The target was a RusA family crossover junction endodeoxyribonuclease from Varibaculum cambriense.

Target sequence: MRWVDTATMLPLSFTVMGDPVSQGSMKVVRGKPIHQKQAQLVFWRHNILQKALVAARAHEVPVPINEPVALEMRFYMHRHEHTTFEEAATRPDLDKLVRAVNDGLAPIKGYKFLREDSRVIAVNASKEYAKTNRVGDPEGPRVEITVYRFKGNRKKRGERNER

Starting minibinder: DEDDEDDEEEINEVIAQFVAARKEFDNSEEYIDYLADFLELARDFFEEEIASMSDEETAEKTKKYYKRFAKSALKLYAREVRRHRRRRRRRQ

Co-folded model of the target and the binder:
């Protein structure tokens, strides 16, 4: 995200440990509605929100953030015993992993990190295998998130164009 | 019912993850707040999911799942609150 380097304030970074969970994973198996992982999804979203709020507090960033933001997300996935590729080209889908992060940062009700997910103007996301499957290991399954807040308000727009 | 057993197993797994998460908090007060915030998030999440469902049978199964999950999470929360209160009494 080239324009981010010069248009943004000091970024916020935080890590959420655990097997990443995708949004919208309800499906029917053998005629049964699957709401498996709904508790895991809520747990995952809660941890995303809590880590984001801790990071904001540590850097004295007011929440909910109402400026435009760009996000970087690096997902580190659990490696299954048998995989076709060295890359993490398996489910869950990257777009659904991104959705769960956005929903965690901007829940419809309650306390928020982002005022709303429409504040997100760019996402750079990637998915790879973790170096170890050991839960809680710094090299284990996790997502690493960086939040770039744009400096911009209507009075600073001309300043960005001068760069 | 096989679905009920699968649901209970997954709920227990998540509760175990909450128990394991205790070590990430410096004190019981912060952990109790973390659990309380989770209960609110879980309520809001399931209210939204159920409201979005057009199929009555799916909505009812999801409501039952939430009730089981909420019951287990509330038990953990109540236990941590009682433990915290006992520690304060011993210090007094």
């Amino acid at each position: 995200m080239r324009w981010v380097d010069t248009a943004t304030m000091l970024p916020l970074s935080f890590t959420v440990m655990g097997d990443p969970v995708s949004q919208g994973s309800m499906k029917v198996v053998r005629g049964k509605p699957i709401h498996q992982k709904q508790a895991q999804l809520v747990f995952w979203r809660h941890n995303i929100l809590q880590k984001a709020l801790v990071a904001a507090r540590a850097h004295e960033v007011p929440v909910p953030i109402n400026e435009p933001v760009a996000l970087e997300m690096r997902f580190y996935m659990h490696r299954h015993e048998h995989t076709t590729f060295e890359e993490a080209a398996t489910r869950p889908d990257l777009d659904k992993l991104v959705r769960a992060v956005n929903d965690g940062l901007a829940p419809i009700k309650g306390y928020k990190f982002l005022r709303e997910d429409s504040r997100v103007i760019a996402v750079n996301a990637s998915k790879e295998y973790a170096k170890t499957n050991r839960v809680g290991d710094p090299e284990g399954p996790r997502v690493e998130i960086t939040v770039y807040r744009f400096k911009g308000n209507r009075k600073k727009r001309g300043e960005r164009n001068e760069r | 019912d096989e679905d009920d057993e699968d649901d209970e197993e997954e709920i227990n797994e998540v509760i175990a993850q909450f128990v394991a998460a205790r070590k990430e908090f410096d004190n019981s007060e912060e952990y109790i707040d973390y659990l309380a915030d989770f209960l609110e998030l879980a309520r809001d999440f399931f209210e939204e999911e159920i409201a979005s469902m057009s199929d009555e049978e799916t909505a009812e199964k999801t409501k039952k799942y939430y009730k089981r999950f909420a019951k287990s999470a509330l038990k953990l929360y109540a236990r941590e609150v009682r433990r915290h209160r006992r520690r304060r009494r011993r210090r007094q």

All structures and binding outcomes here were computed, not measured.

## Asp37Asn and Glu49Pro

Binder Asp37 grazed target His46 and Gln50, and binder Glu49 grazed target Gln38. Predicted binding moved downward with these swaps, so the starting design remained the best so far. Asn37 met target Tyr111 and Pro49 met target Met26, while binder Glu47 lost its salt bridge to target Lys109. Proline may have distorted the binder's second helix.

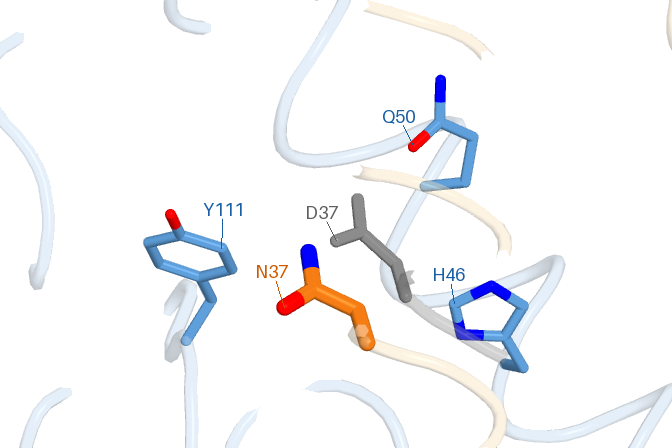
Asp37Asn, old side chain gray and new orange, with target His46, Gln50 and Tyr111 in blue. Each close-up shows one of several predicted models, with close polar atoms joined by dashes; the description keeps to bonds found in a majority of the models.

## Gln17Leu and Phe45Gln

Binder Gln17 rested on target Phe43, and binder Phe45 covered target Gln38, Leu41, Val42 and Arg45. The variant ended up binding far worse in the model. It could not be placed reliably, plausibly because a broad aromatic contact was gone, though neither swap was tested alone.

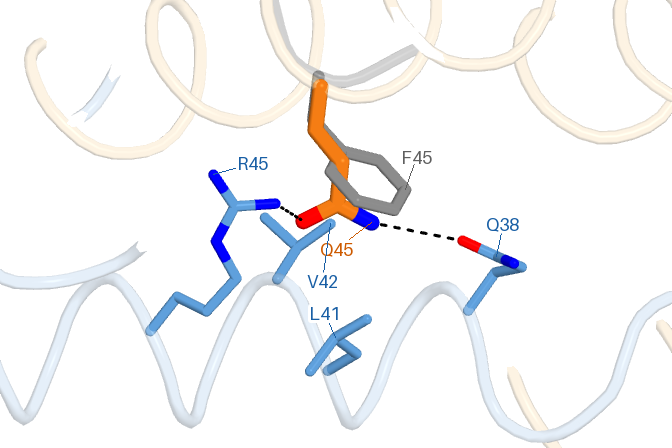
Phe45Gln with target Gln38, Leu41, Val42 and Arg45.

## Phe69Tyr

Phe69, in the binder's third helix, lay against target Ala39. The swap greatly hindered predicted binding. No dependable arrangement emerged; the added hydroxyl may have lacked room or a hydrogen-bond partner.

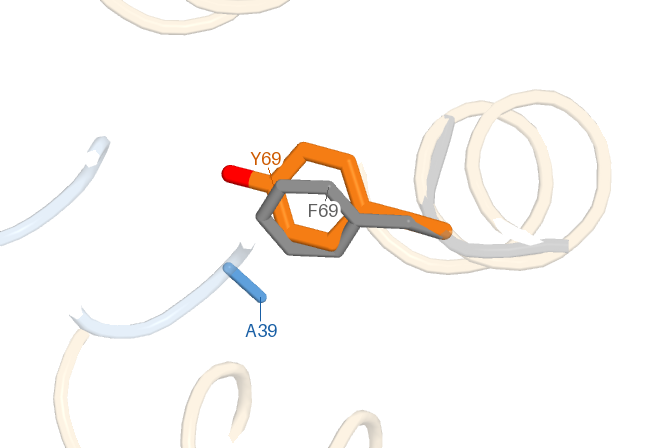
Phe69Tyr, overlaid on the earlier pose, with target Ala39.

## Phe38Arg

Binder Phe38 nestled against target Val42, Phe43 and His46. The swap seemed to diminish computed affinity. The binder's placement became uncertain, suggesting that a flexible, charged side chain suited this largely nonpolar patch poorly.

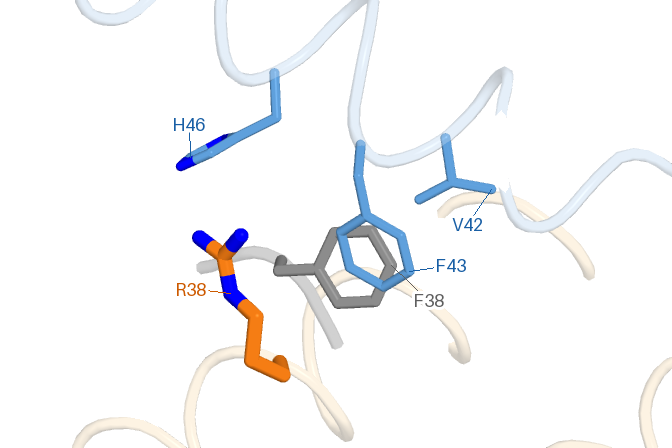
Phe38Arg with target Val42, Phe43 and His46.

## Ala42Leu and Asp44Thr

Binder Ala42 just reached target Val42, and binder Asp44 leaned on target Lys109. Modelled binding fell below that of the best design so far. Both contacts persisted, but the salt bridge from binder Glu47 to target Lys109 disappeared. Removing negative charge beside that lysine may have been costly, and the larger leucine added little packing.

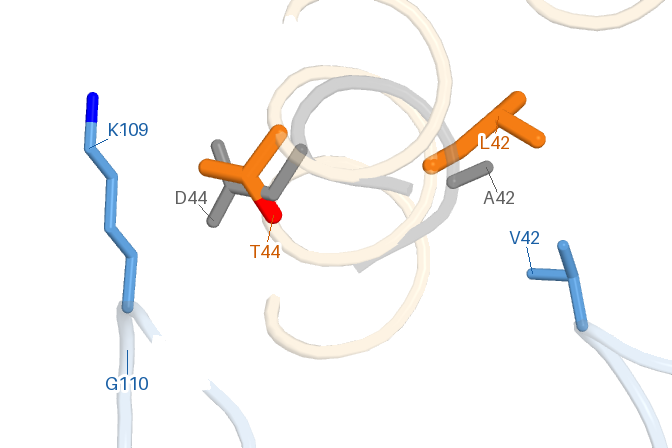
Asp44Thr and Ala42Leu with target Val42, Lys109 and Gly110.

## Phe18Glu and Tyr65Val

Binder Phe18 touched target Phe43. Binder Tyr65 lay along target His35, Gln38 and Ala39, hydrogen-bonding to the alanine's backbone. This variant was predicted to bind worse. It docked differently, with Glu18 brushing target Gln50 and Val65 on target Ala39. The lost rings had probably helped set the original orientation.

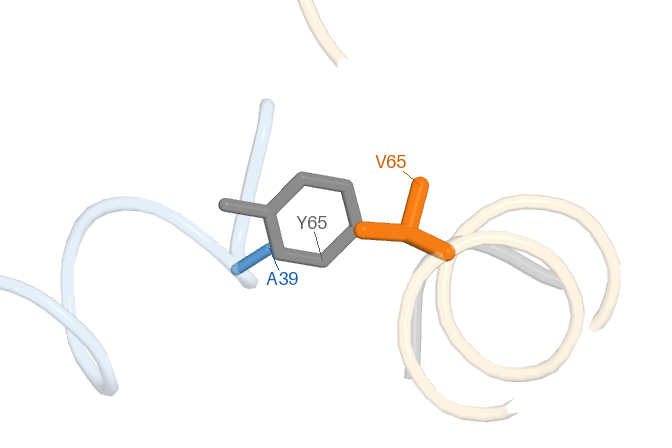
Tyr65Val with target Ala39, the old binder overlaid on the new pose.

## Phe45Ser and Phe46Leu

Both binder phenylalanines contacted target Gln38, with Phe45 extending over target Leu41, Val42 and Arg45. The swaps hindered modelled binding. Ser45 only skimmed target Val42 and Arg45, and Leu46 made no lasting contact, so the smaller side chains apparently left this surface poorly covered.

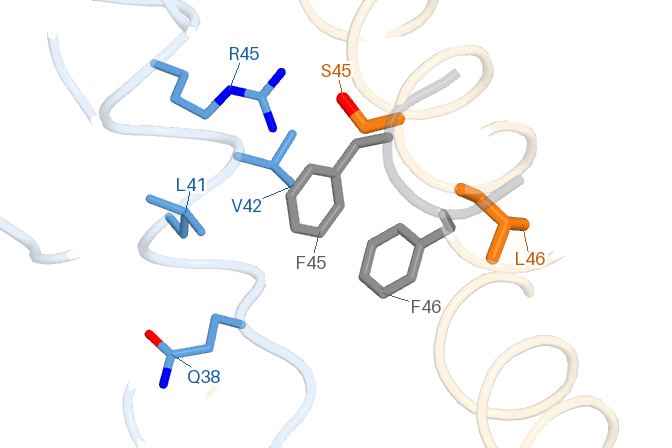
Phe45Ser and Phe46Leu with target Gln38, Leu41, Val42 and Arg45.

## Glu60Lys

Binder Glu60 had no persistent partner on the target. The swap seemed to leave predicted affinity intact and was not kept. Lys60 found no partner either, which probably explained why the charge reversal mattered little.

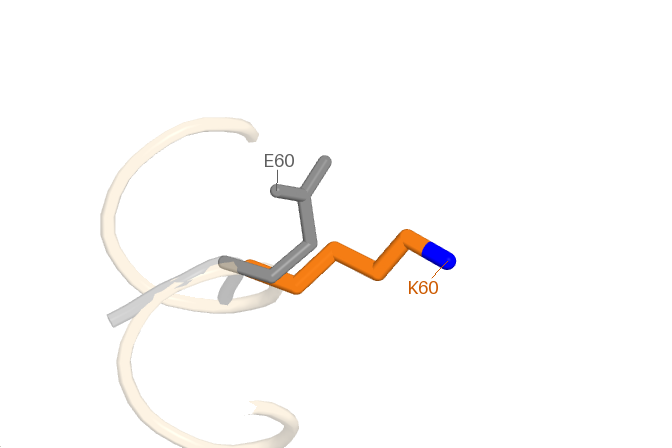
Glu60Lys, with no target residue close enough to draw.

## Glu10Tyr and Gln17Met

Binder Glu10 hydrogen-bonded to the backbone of target Lys37, and binder Gln17 touched target Phe43. Computed binding moved sharply downward. No reliable complex was obtained. Losing the carboxylate may have freed the binder's first helix, although the methionine could also have contributed.

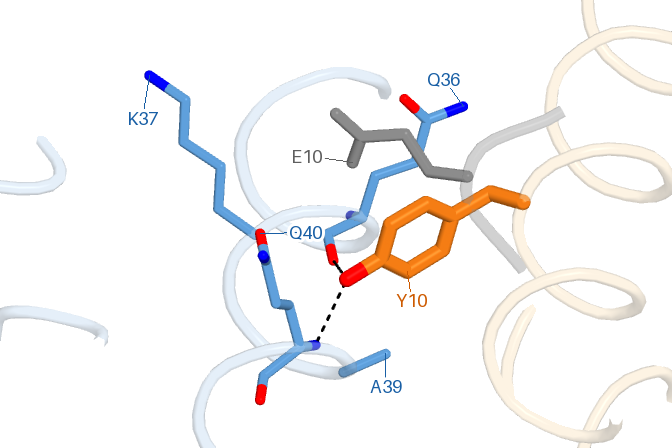
Glu10Tyr with target Gln36, Lys37, Ala39 and Gln40.

## Asp3Leu and Met53Leu

Asp3 and Met53 sat in binder loops, neither consistently touching the target. The variant ended up binding better in the model and became the best design so far. Leu3 remained unengaged, Leu53 brushed target Met26 and His35, and binder Glu10 gained packing against target Gln40. These small changes did not clearly explain the gain.

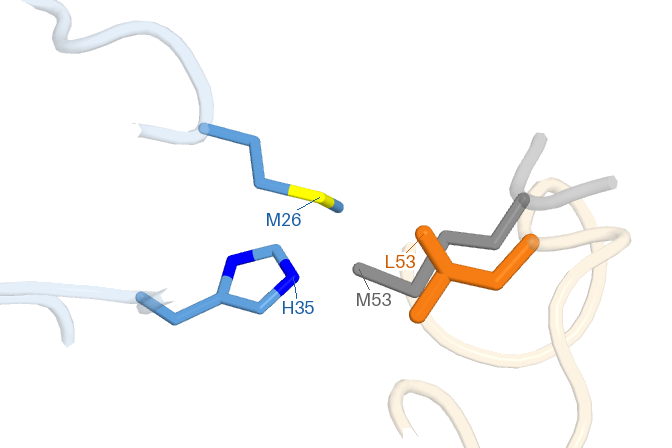
Met53Leu with target Met26 and His35.

## Glu10Asp and Phe18Met

Binder Glu10 now touched target Lys37 and Gln40 and hydrogen-bonded to the target backbone from Gln38 to Gln40; binder Phe18 rested on target Phe43. The swaps helped predicted binding and were carried forward. Asp10 contacted target Lys37 and hydrogen-bonded to Gln40, while Met18 stayed on target Phe43. The shorter acid or the more pliable methionine may have fitted better.

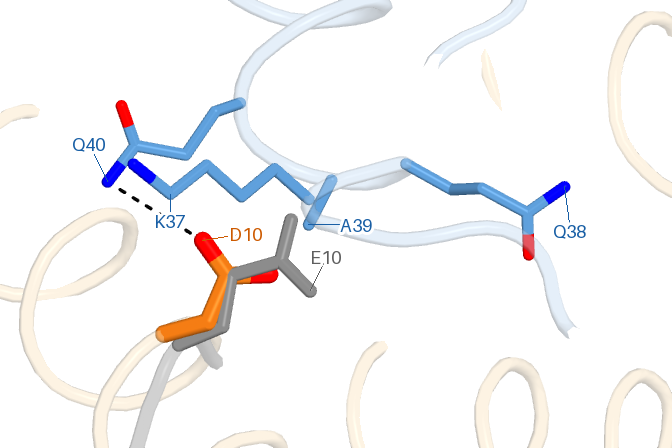
Glu10Asp with target Lys37, Gln38, Ala39 and Gln40.

## Met18Phe and Glu48Lys

Binder Met18 lay on target Phe43, and binder Glu48 lightly touched target Ile108. The pair seemed to diminish modelled affinity severely. The complex had no trustworthy geometry. Since earlier designs had accommodated Phe18, the likelier cause was Lys48, perhaps repelled by target Lys109, but that swap was not isolated.

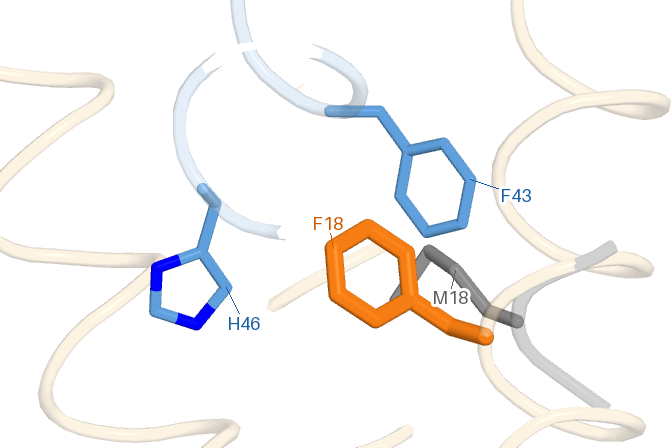
Met18Phe with target Phe43 and His46.

## Glu49Arg and Tyr65Phe

Binder Glu49 hydrogen-bonded to target His35, while binder Tyr65 covered target Gln38 and Ala39 and bonded to the latter's backbone. Predicted binding moved upward, giving a new best design so far. Arg49 hydrogen-bonded to target Gln38, Phe65 preserved the ring's packing, and binder Asp10 gained hydrogen bonds to the target backbone at Gln38 and Ala39. Removing the hydroxyl may have opened that backbone to the aspartate, though either swap could have supplied the gain.

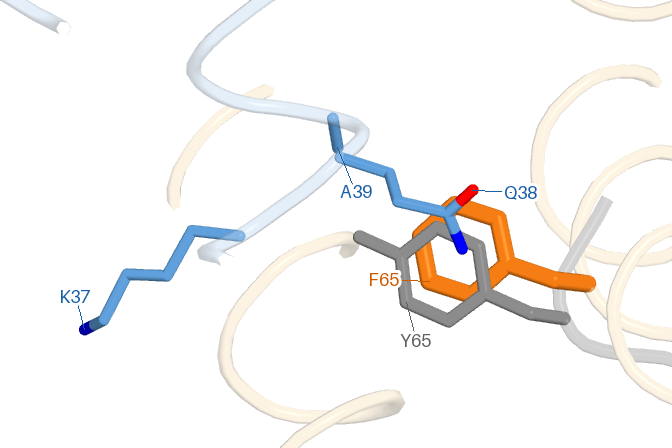
Tyr65Phe with target Lys37, Gln38 and Ala39.

## Phe65Leu

Binder Phe65 sat against target Gln38 and Ala39. The variant was expected to bind about as well as before, and Phe65 was retained. Leu65 kept only the Gln38 contact. Gains elsewhere, including a salt bridge from binder Asp6 to target Lys27, may have offset the lost packing.

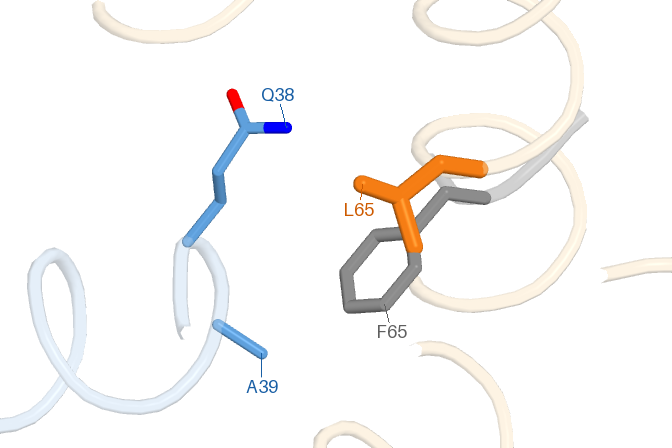
Phe65Leu with target Gln38 and Ala39.

## Asp37Asn and Phe38Tyr

Binder Asp37 skimmed target His46 and Gln50, while binder Phe38 covered target Val42, Phe43 and His46. The swaps strongly hindered computed binding. Both new residues kept those partners, but the binder shifted and its Glu13 lost a hydrogen bond to target Gln40. A hydroxyl in the nonpolar patch may have been responsible, as may Asp37Asn, which had also appeared in an earlier unfavorable pair.

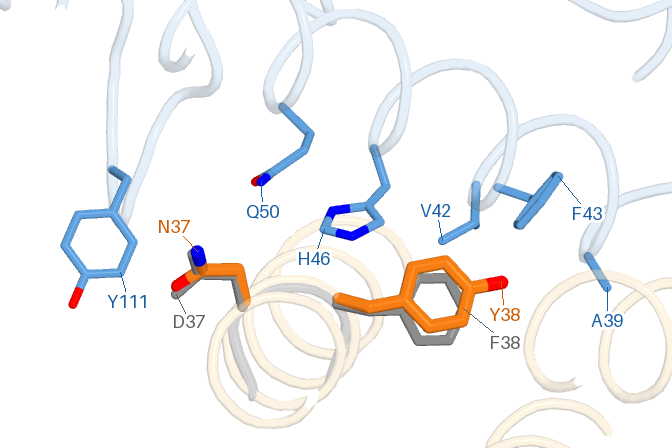
Phe38Tyr and Asp37Asn with target residues including Val42, Phe43, His46 and Gln50.

## Leu41Phe

Binder Leu41 rested on target His46. The swap seemed to enhance predicted affinity and was kept. Phe41 spread across target Val42, Arg45, His46 and Leu49, and binder Asp37 gained a hydrogen bond to that histidine. The ring's wider coverage probably outweighed binder Tyr34 losing its hydrogen bonds to target His46 and Asn47.

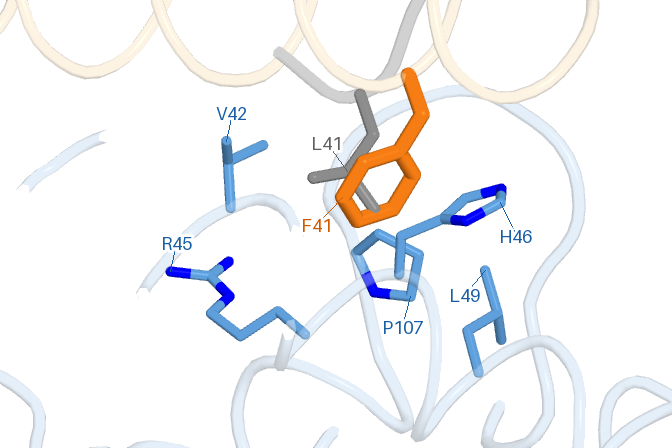
Leu41Phe with target Val42, Arg45, His46, Leu49 and Pro107.

## Phe41Asn

Binder Phe41 spanned the target helix from Val42 to Leu49. Modelled binding dropped far below that of the best design so far. The variant had no well-defined placement. With phenylalanine ahead of leucine and asparagine last, this position appeared to reward a large nonpolar surface.

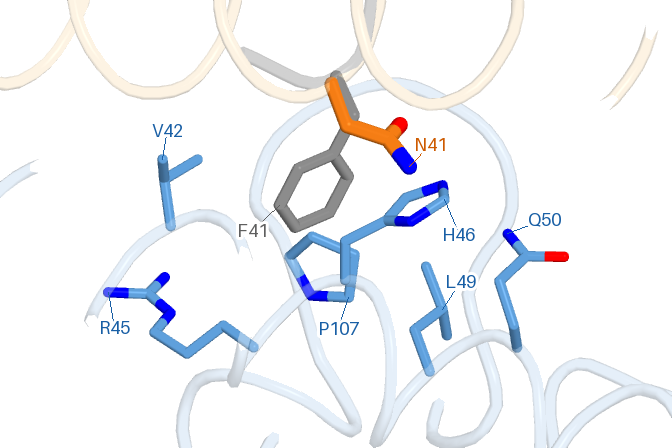
Phe41Asn, overlaid on the earlier pose, with target residues including Val42, Arg45, His46 and Leu49.

## Glu48Asn and Arg49His

Binder Glu48 leaned on target Ile108, and binder Arg49 hydrogen-bonded to target Gln38. The variant ended up with far worse predicted binding. It adopted another orientation, with Asn48 against target Val135 and His49 hydrogen-bonded to target Asn47. The shorter, largely uncharged side chains may have been unable to hold the original partners.

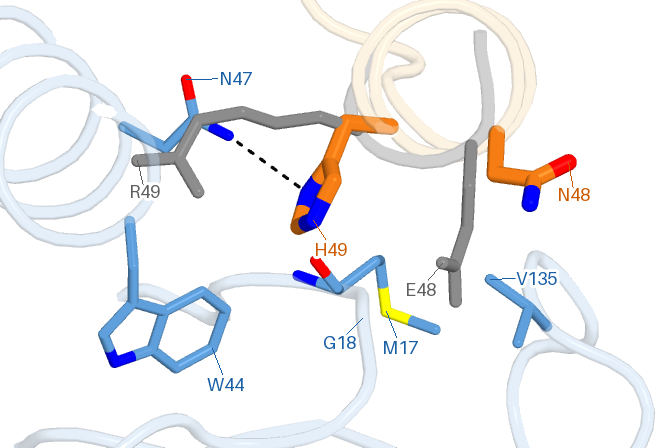
Arg49His and Glu48Asn with target residues including Asn47 and Val135, the old binder overlaid on the new pose.

## What the target wanted

The best design overall combined Asp3Leu, Glu10Asp, Phe18Met, Leu41Phe, Glu49Arg, Met53Leu and Tyr65Phe, and was predicted to bind far better than the start.

Final sequence: DELDEDDEEDINEVIAQMVAARKEFDNSEEYIDYLADFLEFARDFFEERIASLSDEETAEKTKKFYKRFAKSALKLYAREVRRHRRRRRRRQ

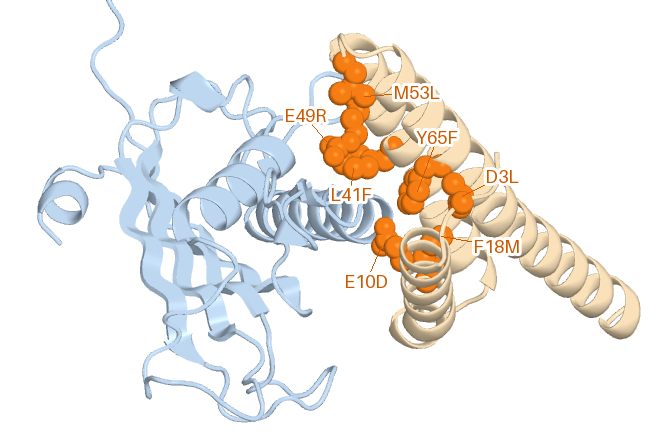
The final complex, target pale blue and binder pale orange, with side chains that differ from the start as orange spheres.

The predictions favored a nonpolar, largely aromatic face against the target helix from Gln38 to Gln50. Binder Phe38, Phe41 and Phe69 had the clearest support, from single swaps, while Phe45 and Phe46 were implicated only in pairs. Binder Val14, Gln17 and Met18 covered target Phe43, and binder position 65 accepted phenylalanine or leucine.

Around that core, the preferred design placed its Asp10 against the target backbone at Gln38 to Gln40, its Asp37 beside target His46 and Gln50, and its Arg49 at target Gln38. Acidic residues at binder positions 44, 47 and 48 faced the target's Ile108 and Lys109 loop.

The predictions disfavored polar or charged replacements for the core phenylalanines, even tyrosine at binder position 69. Less certainly, because those swaps came in pairs, they also disfavored proline in the binder's second helix and the removal of acidic side chains at the rim of the interface.